# Substitutions in an antibody against the RlmD TRAM domain

The target is the TRAM domain of 23S rRNA (uracil(1939)-C(5))-methyltransferase RlmD from Francisella tularensis subsp. novicida.

Target sequence: MGRSRHHNKLKEGIFEAEITALSHDGRGIAKVDGKTTFIPFTLPGEVVKFEYTFTKAKFDEAKVVE

Starting antibody Fv, with VH and VL each numbered sequentially: VH: EVQLVQSGAEVKKPGSSVKVSCKASGGTFSHISASWVRQAPGQGLEWMGGIISLVDDANYAQKFQGRVTITADESTSTAYMELSSLRSEDTAVYYCARLDVGPTPRYSWGQGTLVTVSS VL: NFMLTQPHSVSESPGKTVTISCTRSSGGIEEMDVYWYQQRPGSAPTTVIYRNSNRQSGVPDRFSGSIDSSSNSASLTISGLKTEDEADYYCQSSDFSKSHLVFGGGTKLTVL

This is the structural model for those sequences.
């Protein structure tokens, strides 16, 4: 099974979530409205504000704001 | 203290496959976020791939795409790496490295597993 | 993926200071954290620096890590060199767009 390459429309605005885990490549992982989001430069236990940078079928990517 | 223990050394013939395991013990684990890194004799560290068991996602270096499969068993806190179609240049020490096993965001490394591919 | 380039080898006398560079070929060094590993002969790697500049527990404070956006590089600095510091040192970062780790080629430190 290959990874989906199509892009969903990015959610705009600032969102907030708690980081609960780290990925194998060191990004923080949060569950946002039931969907996994990878957020670099975060640590488990932090509540962060973020913007989406990329959306995929299985999971999303984001960056910390402030 | 958490330890990562890998399966023992293996001698394999060209064309066969090898499956190396990496078990975390000495702590409580709910997820597996692991990478597999190999080192051929006299060479540097070469990333093969990694897995995030929380989202059932595995990623592979292009060089190994199609020959490597990385899996995880959360119930035993064990990651696995299987490399198929072995050749002599696959002779290396295979390491697991995990970010999910300690209180700090640092990699913990297994002891390494020597895989020798020879006729 | 981008590449991380390290000098092949460095050497210095006991008590002196060395800096091992780690230069990123494309994209910015600041895009993901940098880790440093020490590997003594015959041993598995161990973490020295995590997330750019944090020392792993048990690592002497004479080891330090930094990044520099202007040169697009990370550095491991070891002051007060001891013979026990003789090892291979690797930097590592990530290409988060592909969820890949990227390792530098490694640097052999000789303490003369």
């Amino acid at each position: 099974m290959g990874r989906s390459r199509h892009h969903n429309k990015l959610k705009e605005g600032i969102f907030e979530a708690e980081i609960t885990a780290l990925s194998h490549d060191g990004r923080g992982i949060a569950k946002v409205d039931g969907k996994t989001t990878f957020i670099p430069f975060t640590l488990p236990g932090e509540v962060v504000k973020f913007e989406y940078t990329f959306t995929k079928a299985k999971f999303d990517e984001a960056k910390v704001v402030e | 203290e958490v330890q990562l223990v890998q399966s023992g050394a293996e001698v394999k013939k060209p064309g066969s496959s090898v499956k190396v395991s990496c078990k975390a013990s000495g702590g409580t684990f709910s997820h597996i976020s692991a990478s597999w890194v190999r080192q051929a004799p006299g060479q540097g560290l070469e990333w093969m791939g990694g897995i995030i068991s929380l989202v059932d996602d595995a990623n592979y270096a292009q060089k190994f795409q199609g020959r490597v499969t990385i899996t995880a068993d959360e119930s035993t806190s064990t990651a696995y790496m299987e490399l198929s179609s072995l050749r002599s240049e696959d002779t290396a020490v295979y390491y697991c490295a995990r970010l999910d096993v300690g209180p700090t965001p640092r990699y913990s490394w297994g002891q390494g597993t020597l895989v020798t591919v020879s006729s | 993926n981008f590449m991380l380039t390290q000098p092949h080898s460095v050497s210095e006398s006991p008590g002196k200071t060395v800096t091992i560079s780690c230069t990123r070929s494309s994209g910015g060094i600041e895009e993901m954290d940098v880790y440093w590993y020490q590997q003594r002969p015959g041993s598995a790697p161990t973490t020295v620096i995590y997330r750019n500049s944090n020392r792993q527990s048990g690592v002497p404070d004479r080891f330090s890590g930094s990044i520099d956006s202007s040169s697009n590089s990370a550095s491991l600095t070891i002051s007060g060199l001891k013979t026990e510091d003789e090892a291979d040192y690797y930097c590592q970062s990530s290409d988060f767009s592909k969820s890949h780790l990227v390792f530098g080629g490694g640097t052999k430190l000789t303490v003369l």

All structures and binding effects described here come from computation, and none has been measured.

1. What does VH p.Ser35Asn + p.Asp57Glu + p.Asn59Gln do? VH Asp57 rests against target Phe59, while the other two residues only graze target His24. Predicted affinity is essentially unchanged, so the starting antibody remains the parent sequence. VH Asn35 hydrogen-bonds to the target's His24 backbone and VH Glu57 forms a salt bridge with target Lys58, but the cost of stripping water from these polar groups may cancel the benefit.

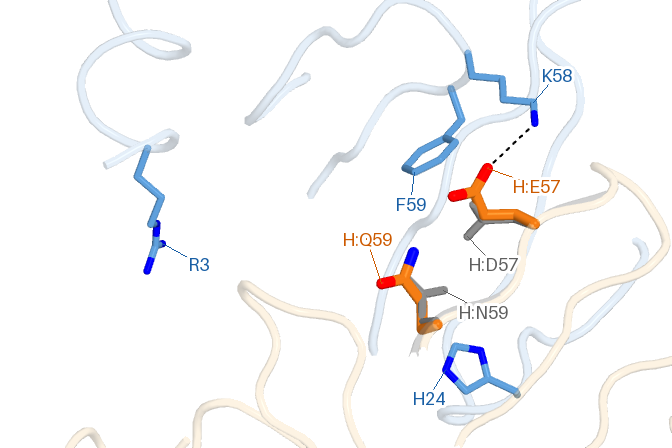
VH p.Asp57Glu + p.Asn59Gln, with old side chains in gray, new ones in orange, and target residues including His24, Lys58 and Phe59 in blue. In every panel, a dashed line is a polar contact in that particular model; the text goes by what most predictions agree on, which may be fewer bonds.

2. How does VH p.Ala34Gln + VH p.Asp57Tyr + VL p.Glu31Leu fare? VH Asp57 contacts target Phe59, whereas VH Ala34 and VL Glu31 hardly reach the target. Predicted affinity increases, and this becomes the parent sequence. VH Tyr57 still meets Phe59 and the other two remain peripheral, so the contacts neither explain the gain nor single out a substitution.

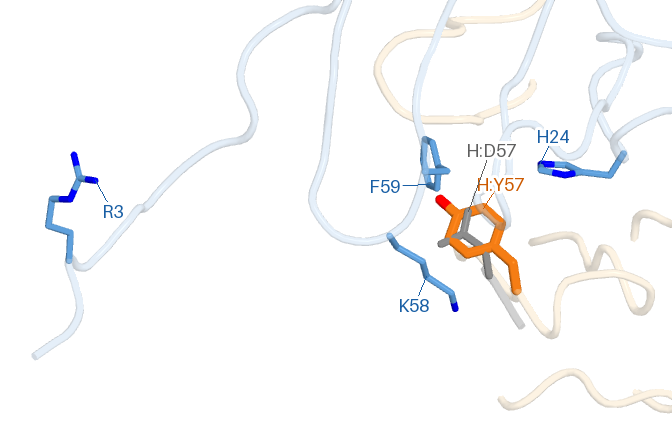
VH p.Asp57Tyr near target His24, Lys58 and Phe59.

3. What happens with VL p.Asp33Ala, at an aspartate lying against target Phe41? The variant is predicted to bind more tightly and is carried forward. Alanine keeps that contact, and neighboring VL Met32 now reaches target Asp25 and Arg27. A methyl group probably suits the nonpolar ring better than a carboxylate, which prefers to stay in water.

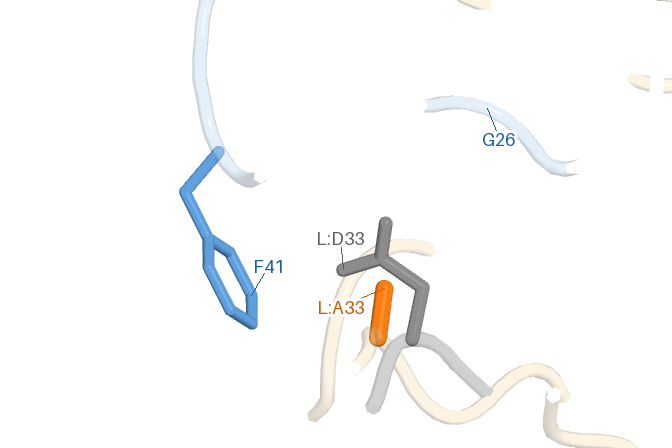
VL p.Asp33Ala beside target Gly26 and Phe41.

4. What is the effect of VH p.Ile52Tyr + VL p.Phe96Asn? VH Ile52 sits against target Ser23, His24 and Phe38, and VL Phe96 against target Arg27 and Glu61. The pair is computed to be strongly unfavorable and is dropped. No reliable model of the complex emerges. Crowding by tyrosine and loss of the VL aromatic ring are both plausible causes.

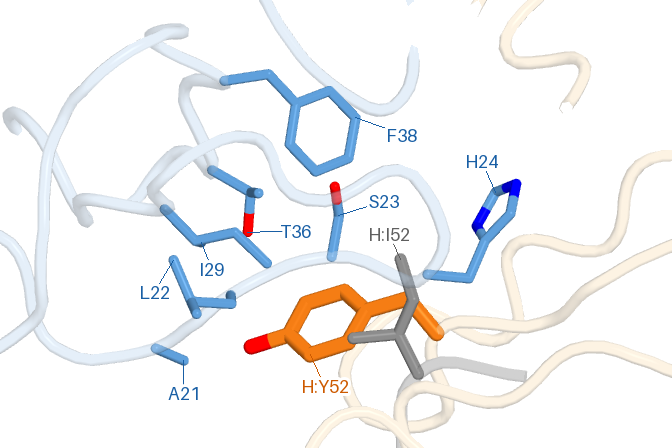
VH p.Ile52Tyr among target Ser23, His24, Ile29 and Phe38.

5. How does the interface respond to VH p.Ser33Glu? The serine touches target Ser23 and hydrogen-bonds to the backbone of target Leu22. Predicted affinity decreases sharply, so serine stays. Glutamate touches both residues but loses the hydrogen bond. The likely problem is a longer, charged side chain in a spot suited to a small hydroxyl-bearing one.

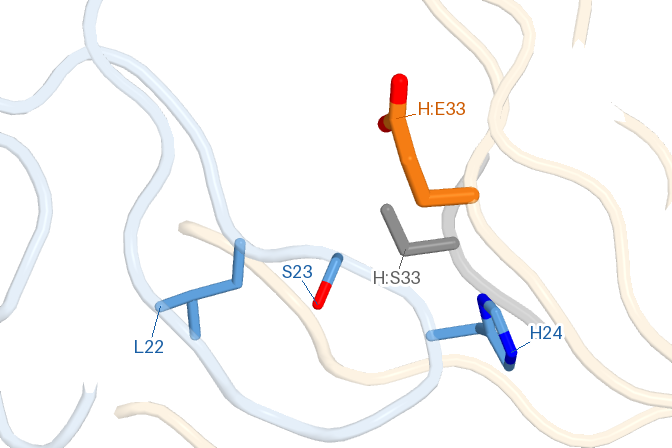
VH p.Ser33Glu with target Leu22, Ser23 and His24.

6. What follows from VH p.Leu99Tyr, where leucine contacts target Leu22? The substitution is computed to be roughly neutral and is not adopted. Tyrosine extends the contact to target His24, Asp25 and Gly26. Meanwhile, VL Arg51 exchanges its hydrogen bonds to the target backbone at Gly26 and Thr42 for bonding at Phe41, which may offset the added packing.

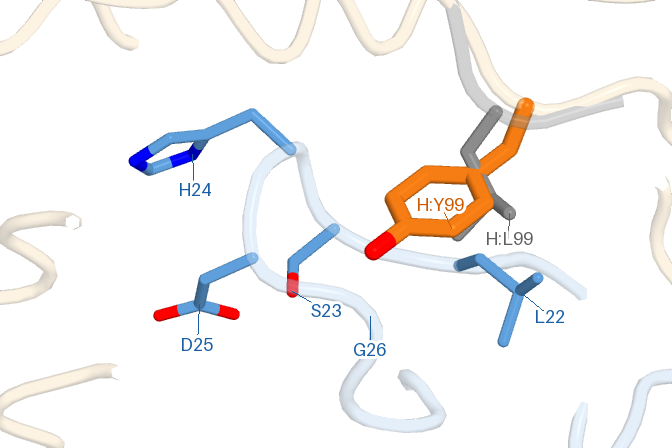
VH p.Leu99Tyr alongside target residues Leu22 through Gly26.

7. What about VH p.Ser35His + VL p.Leu101Gln? VH Ser35 only brushes target His24, while VL Leu101 leans on target His24 and Asp25. This step is expected to reduce affinity greatly, and the parent sequence stands. The modelled pose is too uncertain to interpret. Added bulk or polarity near His24 could be responsible, but the substitutions cannot be judged separately.

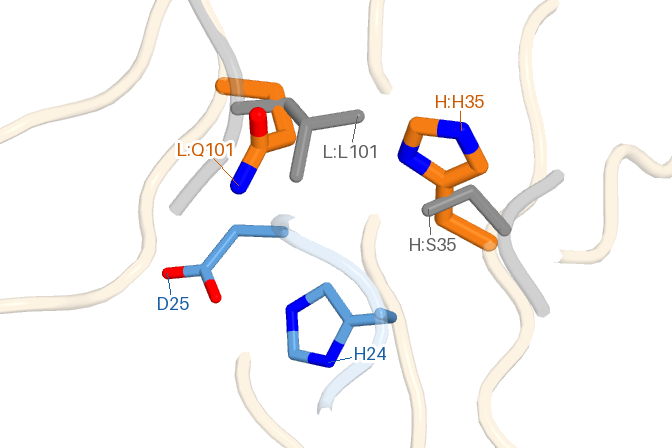
VH p.Ser35His + VL p.Leu101Gln around target His24 and Asp25.

8. Where does VH p.Gln34Ala + VH p.Leu99Pro + VL p.Met32Phe lead? VH Gln34 is peripheral, VH Leu99 touches target Leu22, and VL Met32 meets target Asp25, Arg27 and Pro40. The variant is predicted to bind more weakly and is set aside. Proline still touches Leu22, but phenylalanine gives up methionine's contacts. Its rigid ring may fit poorly, or proline may distort CDR-H3.

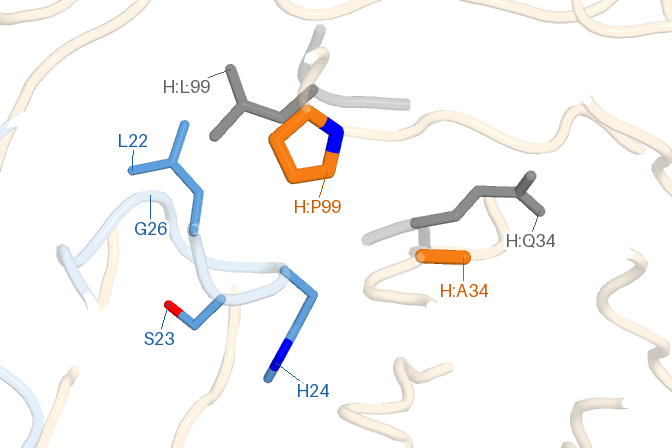
VH p.Gln34Ala + p.Leu99Pro near target Leu22, Ser23, His24 and Gly26.

9. What comes of VH p.Tyr107Lys + VL p.Glu30Arg? VH Tyr107 hydrogen-bonds to the backbone of target His24, and VL Glu30 scarcely meets target Phe41. Predicted affinity decreases steeply, and neither substitution is kept. Lysine loses the hydrogen bond, while arginine stays at the margin. The missing tyrosine is one likely cause, though the shift toward positive charge could also matter.

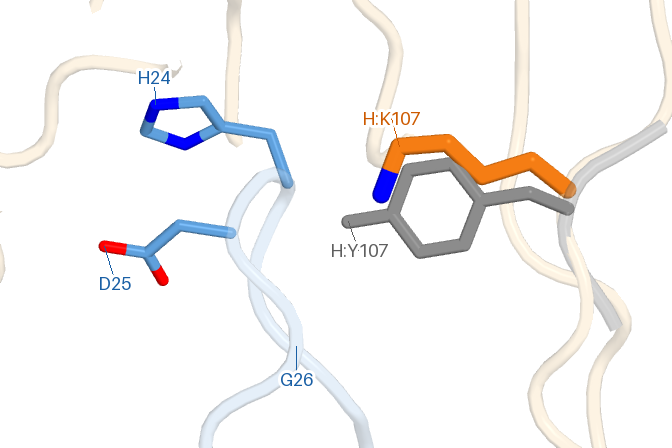
VH p.Tyr107Lys with target His24, Asp25 and Gly26.

10. How does VH p.Val55Ile + p.Tyr57Asp compare with the parent sequence? VH Val55 contacts target Thr36 and Phe59, and VH Tyr57 also touches Phe59. The pair is expected to enhance affinity slightly, and both substitutions are retained. Isoleucine additionally reaches target Phe38, while the restored aspartate maintains contact with Phe59. Extra nonpolar packing may account for the small gain, although this step does not isolate it.

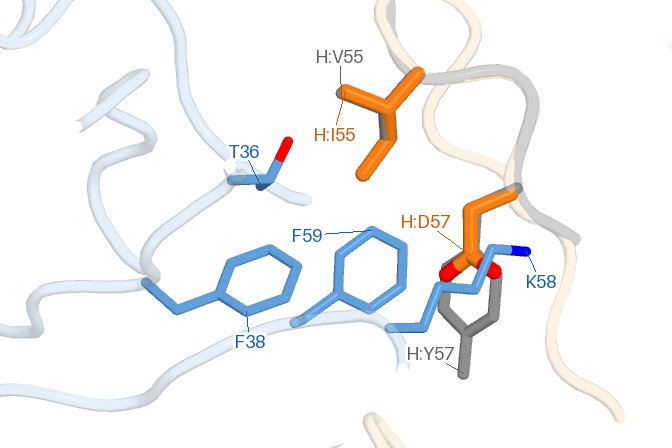
VH p.Val55Ile + p.Tyr57Asp beside target Thr36, Phe38, Lys58 and Phe59.

11. What does VH p.Ser33Met + VL p.Ala33Val + VL p.Phe96Asn bring? VH Ser33 bonds to the target's Leu22 backbone, VL Ala33 touches target Phe41, and VL Phe96 lies on target Arg27 and Glu61. The combination is predicted to bind far more weakly and is discarded. It yields no trustworthy pose. Methionine lacks serine's hydroxyl, and VL Asn96 also appears in step 4, so there are several suspects.

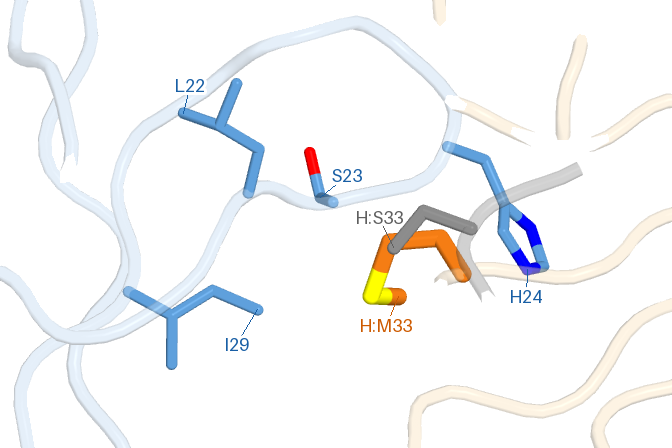
VH p.Ser33Met near target Leu22, Ser23, His24 and Ile29.

12. What happens with VH p.Ile52Asn alone? The isoleucine nestles against target Ser23, His24 and Phe38. This substitution is computed to be unfavorable, leaving the parent sequence in place. Asparagine gains a hydrogen bond to the backbone of target Leu22 but loses isoleucine's packing, which suggests that the close fit is worth more than the new bond.

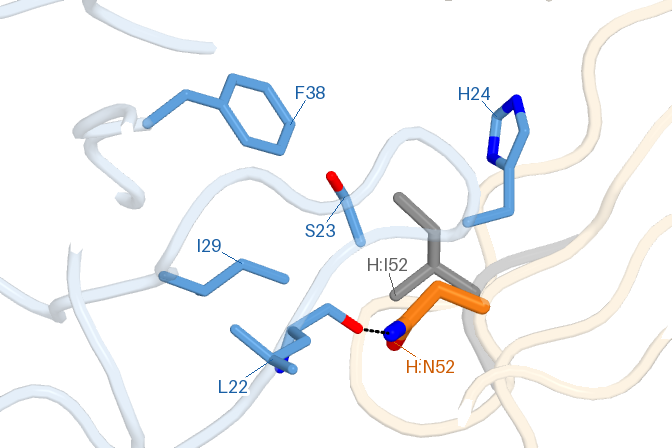
VH p.Ile52Asn among target Leu22, Ser23, His24 and Phe38.

13. How does VH p.Ile55Asn + VL p.Arg51Tyr turn out? VH Ile55 contacts target Thr36, Phe38 and Phe59. VL Arg51 lies along target Phe41 and Leu43 and hydrogen-bonds to the target backbone at Gly26 and Thr42. Predicted affinity decreases greatly, and the pair is rejected. The antibody cannot be placed reliably, but asparagine presumably suits the aromatic patch poorly, and tyrosine is unlikely to reproduce arginine's bonding.

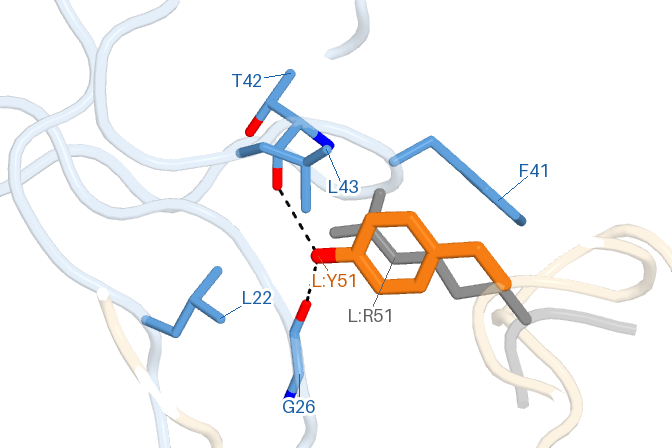
VL p.Arg51Tyr with target Gly26, Phe41, Thr42 and Leu43.

14. What results from VH p.Ser33His + VH p.Ile51Asn + VL p.Ala33Phe? VH Ser33 engages target Leu22 and Ser23, VH Ile51 makes little target contact, and VL Ala33 meets target Phe41. The set is computed to be highly unfavorable and goes no further. Histidine preserves the bond to the Leu22 backbone and phenylalanine still touches Phe41, but VL Met32 loses target Arg27 and Pro40. The larger rings may displace their neighbors, or asparagine may unsettle CDR-H2.

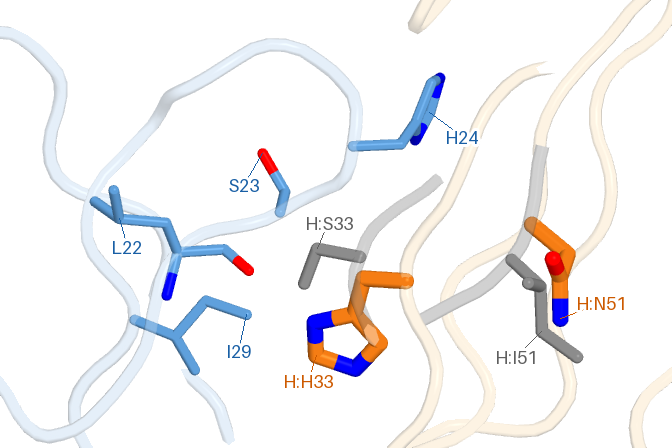
VH p.Ser33His + p.Ile51Asn near target Leu22, Ser23 and His24.

15. What is the outcome of VL p.Met32Gln + p.Phe96Tyr? VL Met32 touches target Arg27 and Pro40, while VL Phe96 contacts target Arg27 and Glu61 and bonds to Arg27 through its own backbone. Predicted affinity increases, giving a new parent sequence. Glutamine sits at the edge of the interface, and tyrosine covers target Asp25, Arg27 and Pro40 with the backbone bond intact. The ring appears to take over methionine's role, though either substitution could supply the gain.

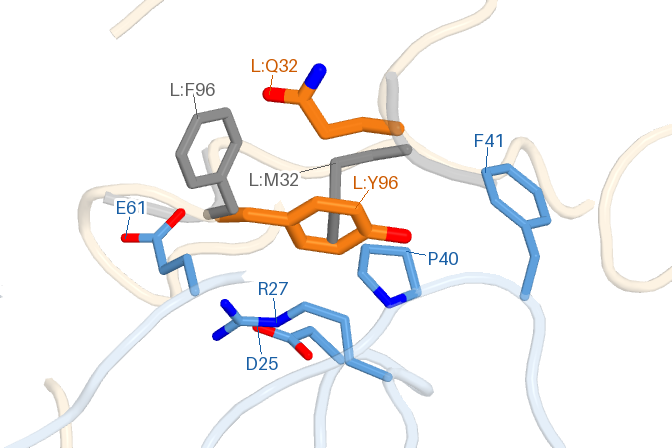
VL p.Met32Gln + p.Phe96Tyr around target Asp25, Arg27, Pro40 and Phe41.

16. What does VL p.Leu31Lys + p.Ala33Asp + p.Tyr96Phe do? VL Leu31 skims target Phe41, VL Ala33 rests on it, and VL Tyr96 covers target Asp25, Arg27 and Pro40. This step is expected to reduce affinity severely and is not carried forward. Aspartate and phenylalanine retain the packing, but the backbone bond from VL position 96 to Arg27 disappears. Placing charged groups near Phe41 may also be costly.

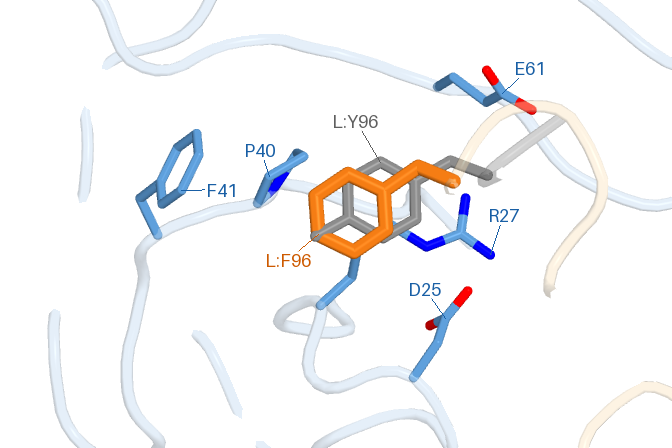
VL p.Tyr96Phe beside target Asp25, Arg27, Pro40 and Phe41.

17. And VL p.Ala33Asp + p.Tyr96Phe without the lysine? Again, the alanine touches target Phe41 and the tyrosine touches target Asp25, Arg27 and Pro40. The variant is predicted to bind more weakly, so the parent sequence holds. Those contacts survive, as does the backbone bond to Arg27. Step 3 points to aspartate as a probable cause, and the milder loss than in step 16 suggests that VL Lys31 adds its own penalty there.

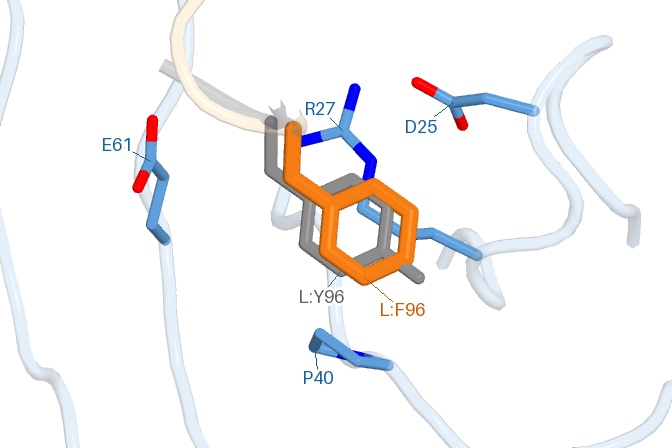
VL p.Tyr96Phe with target Asp25, Arg27, Pro40 and Glu61.

18. How does VH p.Ile52Thr fare, replacing the isoleucine that meets target Ser23, His24 and Phe38? Predicted affinity stays about level, and isoleucine is retained. Threonine loses Phe38 but still touches Ser23, and it hydrogen-bonds to the backbone and side chain of His24. Unlike asparagine, it shares isoleucine's branching close to the backbone, which may preserve enough of the fit for polar bonds to compensate.

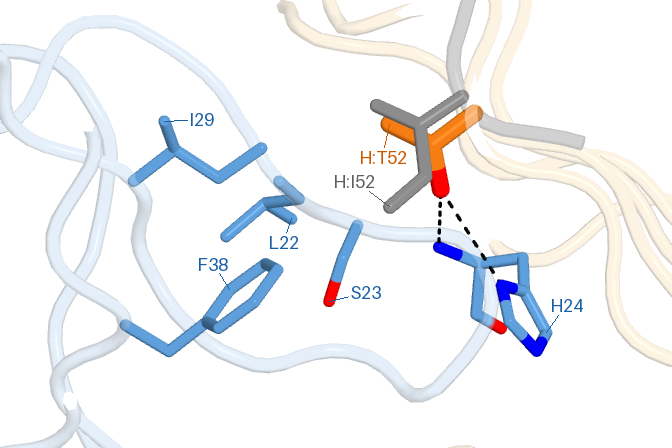
VH p.Ile52Thr among target Ser23, His24, Ile29 and Phe38.

The best design overall comes from step 15 and is predicted to bind far more tightly than the starting antibody, with a confidently modelled interface. It carries VH p.Ala34Gln + p.Val55Ile and VL p.Glu31Leu + p.Met32Gln + p.Asp33Ala + p.Phe96Tyr.

Final sequence: VH: EVQLVQSGAEVKKPGSSVKVSCKASGGTFSHISQSWVRQAPGQGLEWMGGIISLIDDANYAQKFQGRVTITADESTSTAYMELSSLRSEDTAVYYCARLDVGPTPRYSWGQGTLVTVSS VL: NFMLTQPHSVSESPGKTVTISCTRSSGGIELQAVYWYQQRPGSAPTTVIYRNSNRQSGVPDRFSGSIDSSSNSASLTISGLKTEDEADYYCQSSDYSKSHLVFGGGTKLTVL

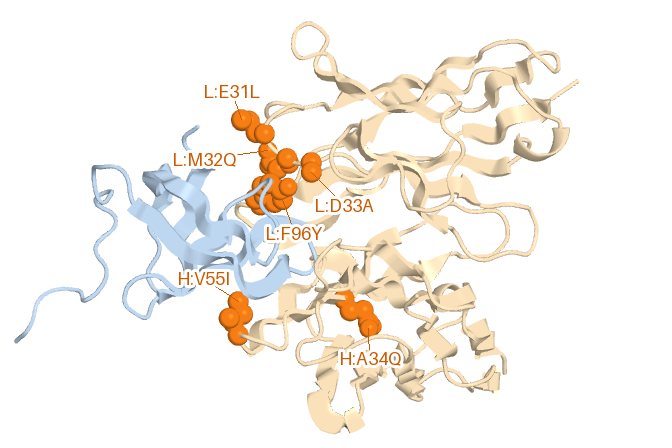
The whole final complex, with the target in pale blue, the antibody in pale orange, and side chains that differ from the start as orange spheres.

So what does this target want from a binder? The predictions favor close packing on its nonpolar side chains, combined with hydrogen bonds to its exposed backbone. In VH, that means a small serine at position 33 bonding to target Leu22, and a branched isoleucine or threonine at 52 beside target Ser23 and His24. VH Ile55 covers target Thr36, Phe38 and Phe59, and the unvaried VH Pro105 meets target Leu22 and Leu43. VH position 57 seems permissive, and VH position 99 accepts leucine or tyrosine.

In VL, the clearest predicted preference is for small, uncharged alanine over aspartate at position 33, facing target Phe41. The favored designs also keep VL Arg51 bonding to the target backbone, an aromatic ring at VL position 96 against target Arg27, and VL Leu101 against target Asp25, although the evidence for these comes from combined substitutions. VL Ser97 and Ser99, never varied, add hydrogen bonds.

The predictions argue against larger side chains at VH position 33, asparagine at VH position 52, and added charge near target Phe41. They also suggest caution in trading a well-fitted side chain for a polar contact, since a new hydrogen bond or salt bridge does not reliably raise predicted affinity on this surface.